Biochemist: How does a minibinder grip a helical surface where a tryptophan and small aliphatic groups lie among charged and polar side chains? That is the problem posed by this site on the putative tyrosine recombinase XerD.

The target sequence: METREHPLREAWNKGKLVGQKAPLKPKDIWAIRIHLQNAHEVRDLAMFNLAIDSKLRGCDLVSLRVRDVTHGNQVLSRAMVVQRKTQRPVQFELTEPTRTAVAAWIAKAGLRAEDFLFPSRLHDSPHVSTRQYARIVEHWVVAAGLDPSAYGTHSMRRTGTSNNPRYSVNPAVQR

The starting binder: MDKVRVKVVKRKSKSGGWIKVVVIALEDENGNLRVVMKIPLKLDYKIDIESVKKWAKHEFKAEQ

Structural biologist: Every structure and effect on binding here is computed by a predictive model, not measured. Initially, binder strands 2 and 3 and helix 1 cover target W30 and I34, and the helix extends to target P97.

Biochemist: Round 1 is L41->W/H58->W/F60->L. On strand 3, L41 contacts target A31 and I34; on the helix, H58 meets target E96 and P97, and F60 grazes target W30.

Structural biologist: Predicted binding is greatly reduced, with no reliable placement of the binder. The tryptophans may be too bulky, though no single change can be blamed.

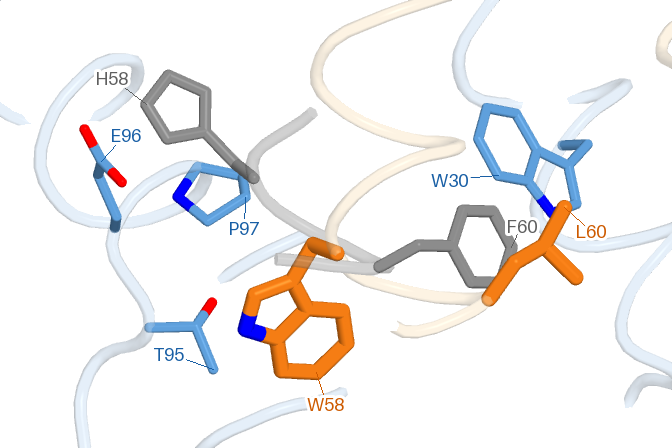
H58->W/F60->L near target W30, E96 and P97, with old side chains gray, new ones orange and target residues blue. The close-ups each come from a single predicted structure, whose polar contacts are dashed; the text goes by what most predictions agree on, which may be fewer bonds.

Biochemist: What about A56->W/H58->L/E59->I, all helical? A56 skims target W30, E59 rests against it, and H58 meets target E96 and P97.

Structural biologist: The calculation disfavors it, and the binding mode becomes uncertain. A large ring at 56 might crowd target W30.

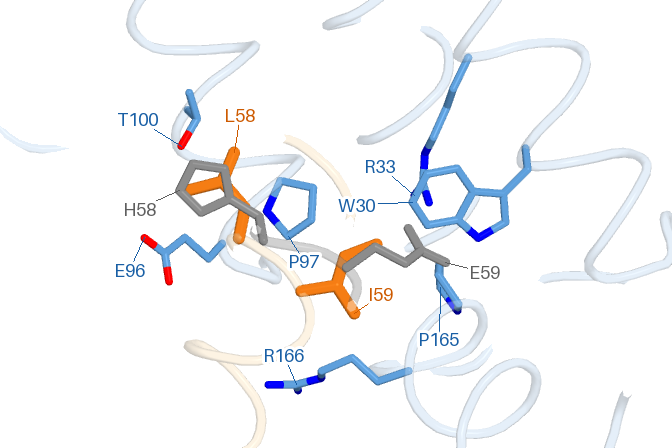
H58->L/E59->I near target W30, R33, E96 and P97.

Biochemist: Round 3 is I39->F/S51->M/E59->R. Strand residue I39 contacts target W30, A31 and I34; helical S51 brushes target Q37, and E59 meets target W30.

Structural biologist: It is predicted to be very harmful. No dependable complex emerges, perhaps because phenylalanine overfills the space at 39.

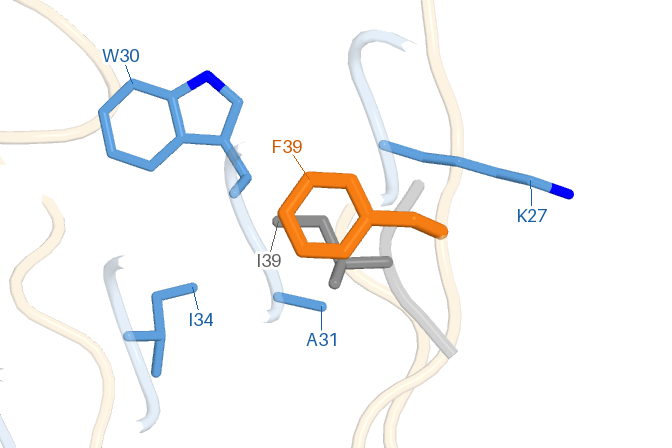
I39->F beside target W30, A31 and I34.

Biochemist: And M37->E/Y45->M/F60->Y? Strand residue M37 lies against target P26 and K27. Loop residue Y45 contacts target H35 and hydrogen-bonds to the target's A143 backbone, while F60 grazes target W30.

Structural biologist: This is expected to enhance affinity, and it becomes the parent, the design that subsequent changes build on. E37 keeps the same partners, M45 contacts target I34, H35 and N38, and Y60 remains peripheral. Glutamate may complement the charge of target K27, and flexible methionine may fit better, but their contributions are not separated.

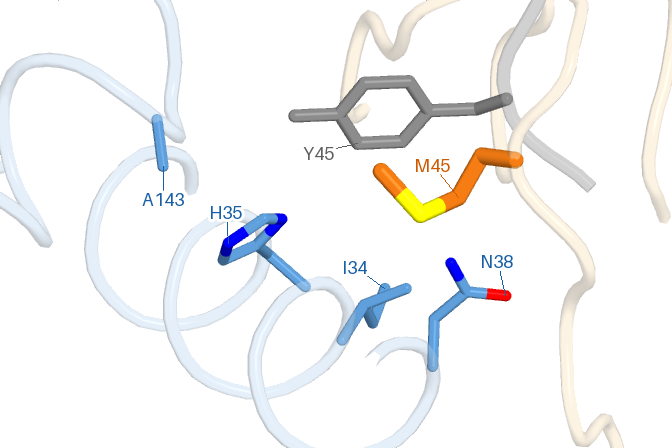
Y45->M beside target I34, H35, N38 and A143.

Biochemist: Round 5 is E37->G/K46->L. E37 contacts target P26 and K27, and loop residue K46 makes a backbone hydrogen bond to target N38.

Structural biologist: The pair is strongly disfavored by the calculation, leaving no trustworthy pose. Glycine removes the side chain and may loosen the strand.

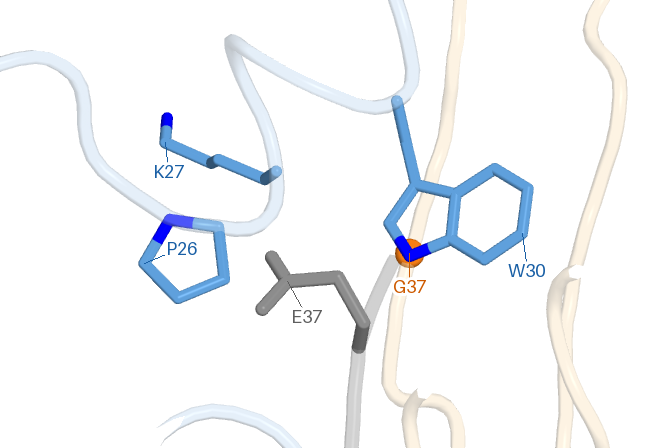
E37->G near target P26, K27 and W30.

Biochemist: How does I39->M/K61->E fare? In this parent, I39 touches target K27, W30, A31 and I34; loop residue K61 has no consistent partner.

Structural biologist: Expected affinity drops sharply, and the docking is uncertain. Position 39 may prefer a beta-branched side chain, which generally suits strands.

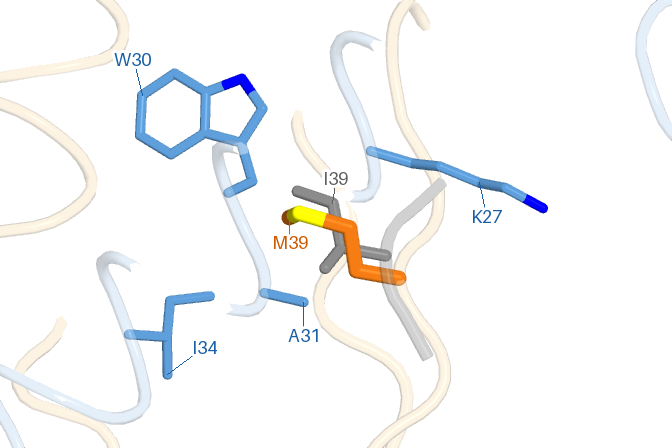
I39->M among target K27, W30, A31 and I34.

Biochemist: Round 7 is M45->F/K61->H. M45 lies against target I34, H35 and N38, while K61 is unengaged.

Structural biologist: Predicted binding is reduced. F45 keeps target I34 and H35 but loses N38, and H61 finds no steady partner. A rigid ring may follow this surface less well than methionine.

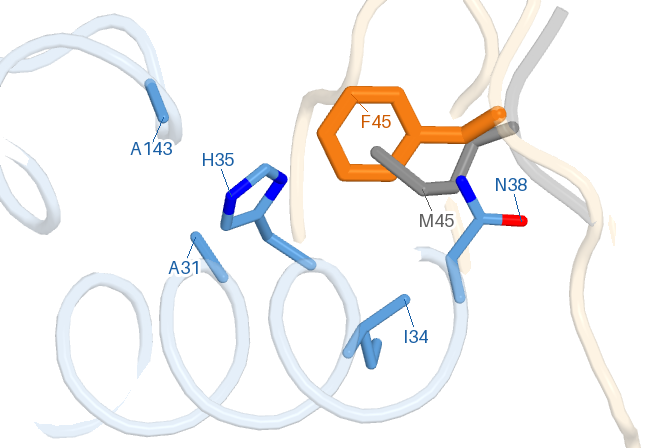
M45->F beside target I34, H35 and N38.

Biochemist: What of E37->D/K54->F? E37 meets target P26 and K27, and helical K54 leans on target E96.

Structural biologist: It is predicted to be highly deleterious. The shorter D37 loses target P26, yet F54 contacts target E96, P97 and T100, and binder H58 gains a hydrogen bond to E96. Those contacts hardly explain the loss, though removing a positive charge beside E96 may matter.

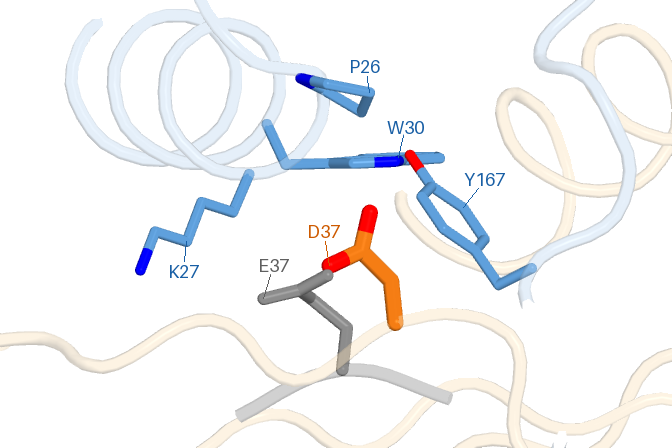
E37->D near target P26, K27 and W30.

Biochemist: Round 9 alters the helix with V52->I/K54->R/A56->R. V52 contacts target W30 and I34, K54 meets target E96, and A56 sits against target W30.

Structural biologist: This is expected to reduce affinity greatly, and no convincing arrangement appears. Larger side chains at 52 and 56 may push the helix off the target.

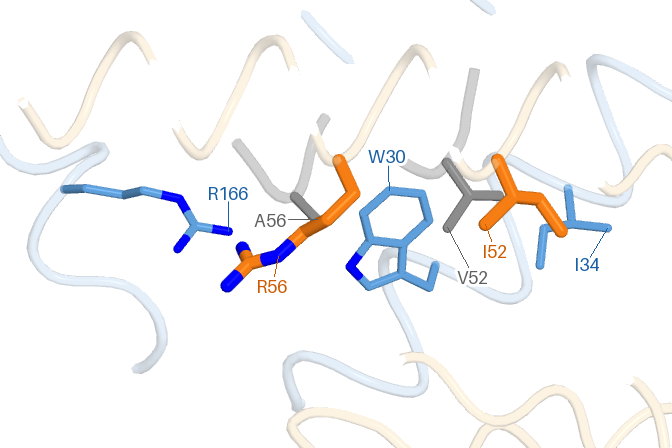
V52->I/A56->R near target W30, I34 and R166.

Biochemist: And V22->Y/I47->Y? V22 on strand 2 and I47 in the loop both just reach target I34.

Structural biologist: The calculation heavily disfavors it and cannot place the binder with confidence. Light contact need not mean there is room for two aromatic rings.

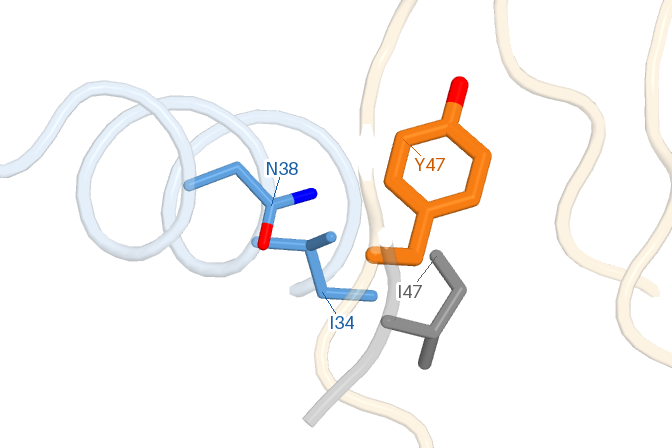
I47->Y beside target I34 and N38.

Biochemist: Round 11 is A56->T/K61->R. A56 rests on target W30, and K61 has no stable contact.

Structural biologist: Predicted binding is much reduced. The binder shifts, T56 only skims target W30, V52 loses target I34, and R61 stays unengaged. Threonine, larger and less suited to helices than alanine, may disturb the close fit.

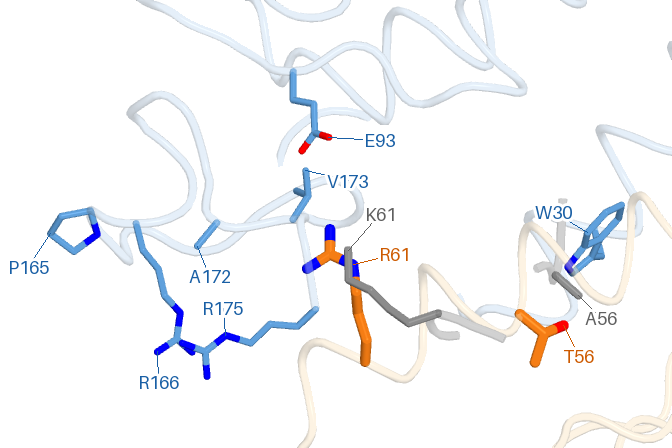
A56->T/K61->R near target W30, P165 and R166.

Biochemist: What happens with M45->R/E59->D/K61->L? M45 contacts target I34, H35 and N38, E59 now brushes target N164, and K61 is free.

Structural biologist: The set is predicted to be very harmful. D59 forms a salt bridge with target R33 and contacts target Y167, and L61 grazes target R166, but R45 only brushes target H35, N38 and A143. Lost packing at 45 may outweigh the new ion pair.

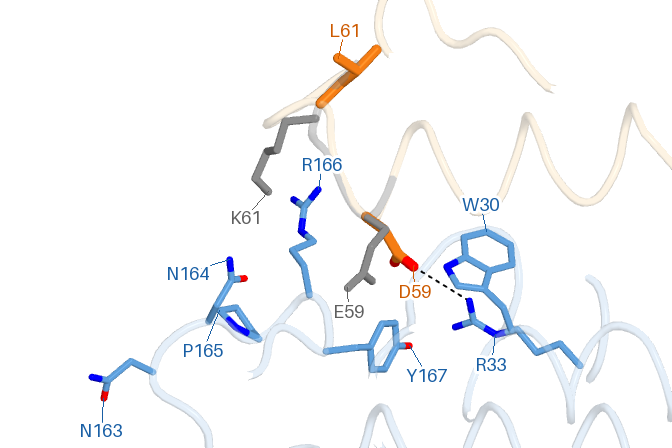
E59->D/K61->L near target R33, R166 and Y167.

Biochemist: Round 13 is V22->S/I39->E/W55->Y. V22 grazes target I34, and I39 contacts target K27, W30, A31 and I34. Helical W55 meets target W30, R33, N49 and P97.

Structural biologist: A large loss of affinity is expected, with no credible pose. Burying a carboxylate at 39 is a plausible cost, although all three changes add polarity.

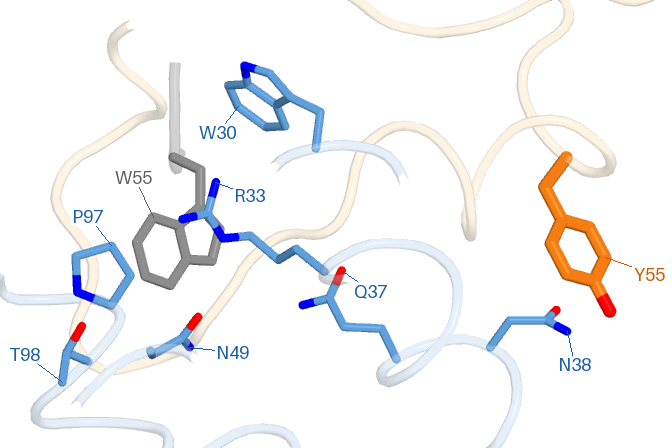
W55->Y, with the variant laid onto the parent's pose, near target W30, R33, N49 and P97.

Biochemist: And I39->V/W55->L, which trims two side chains that contact target W30?

Structural biologist: It is predicted to be roughly neutral, so the parent stays. V39 retains target W30 and A31, while L55 contacts target W30, R33 and Q37. Smaller hydrophobic groups apparently preserve enough packing here.

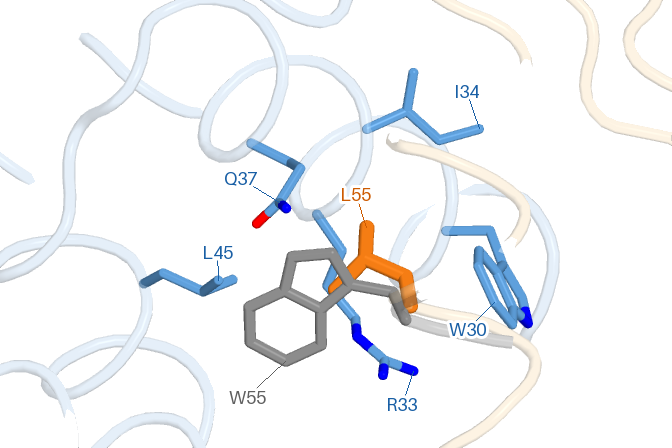
W55->L, with the parent laid onto the new pose, near target W30, R33 and Q37.

Biochemist: Round 15 is I39->V/H58->L. I39 touches target K27, W30, A31 and I34, and H58 rests on target P97.

Structural biologist: Predicted binding is greatly improved, making this the new parent. V39 contacts target W30 and A31, and L58 spans target E96, P97 and T100. Binder W55 leaves target R33 and gains T100 and A101; V22 settles onto target I34, while M45 loses target N38.

Leucine may suit the nonpolar surface around P97 while valine lets the binder reseat. Both changes appeared earlier in combinations that brought no gain, so neither earns the credit alone.

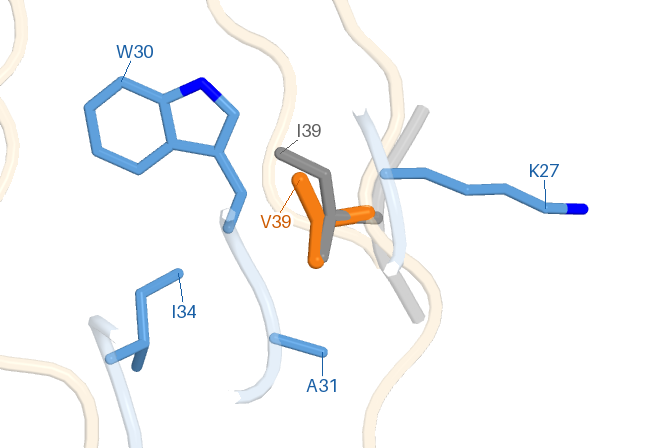
I39->V beside target K27, W30, A31 and I34.

Biochemist: What about K38->G/W55->V? Strand residue K38 skims target K27, and W55 now contacts the target's W30, Q37, L45, P97, T100 and A101.

Structural biologist: That is predicted to be deleterious. G38 still grazes target K27, but V55 reaches only target W30 and R33. Valine is probably too small to bridge the target's helices, and glycine may also weaken the strand.

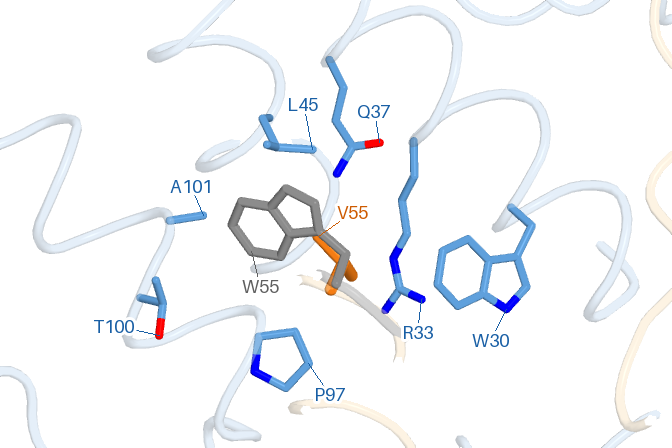
W55->V among target W30, R33, P97, T100 and A101.

Biochemist: Which design comes out best overall?

Structural biologist: The one from round 15, carrying M37->E/I39->V/Y45->M/H58->L/F60->Y. Its predicted binding is greatly improved over the start.

Its sequence: MDKVRVKVVKRKSKSGGWIKVVVIALEDENGNLRVVEKVPLKLDMKIDIESVKKWAKLEYKAEQ

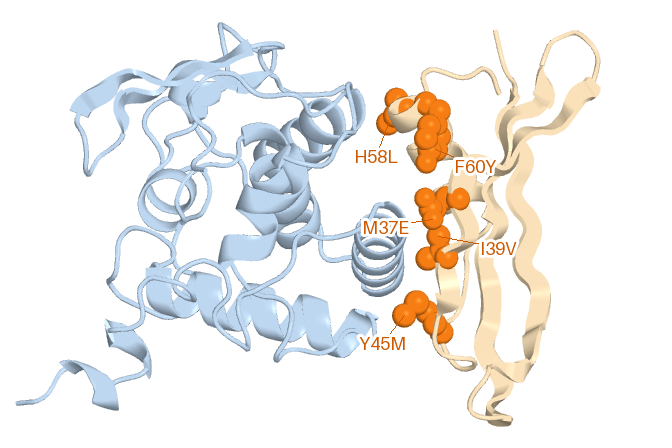
The final complex, with the target pale blue, the binder pale orange and side chains that differ from the start as orange spheres.

Biochemist: So what does this target want from a binder?

Structural biologist: The predictions favor a close hydrophobic fit around target W30, A31 and I34, supplied by the binder's aliphatic V22, I24, V39, L41, V52 and A56. They also favor a broad ring at binder 55 and leucine at 58, reaching target P97 and T100.

At the rim, the preferred design puts glutamate 37 beside target K27 and flexible methionine 45 against target H35. Its modelled polar links are hydrogen bonds from S51 to target Q37 and from Y60 to target W30, plus a salt bridge from E59 to target R33.

Since changes always came in groups, the cautions are inferences: the predictions disfavor extra bulk at binder 22, 41, 52 and 56, large or charged residues at 39, shorter ones at 37, phenylalanine or arginine at 45, and glycine in strand 3.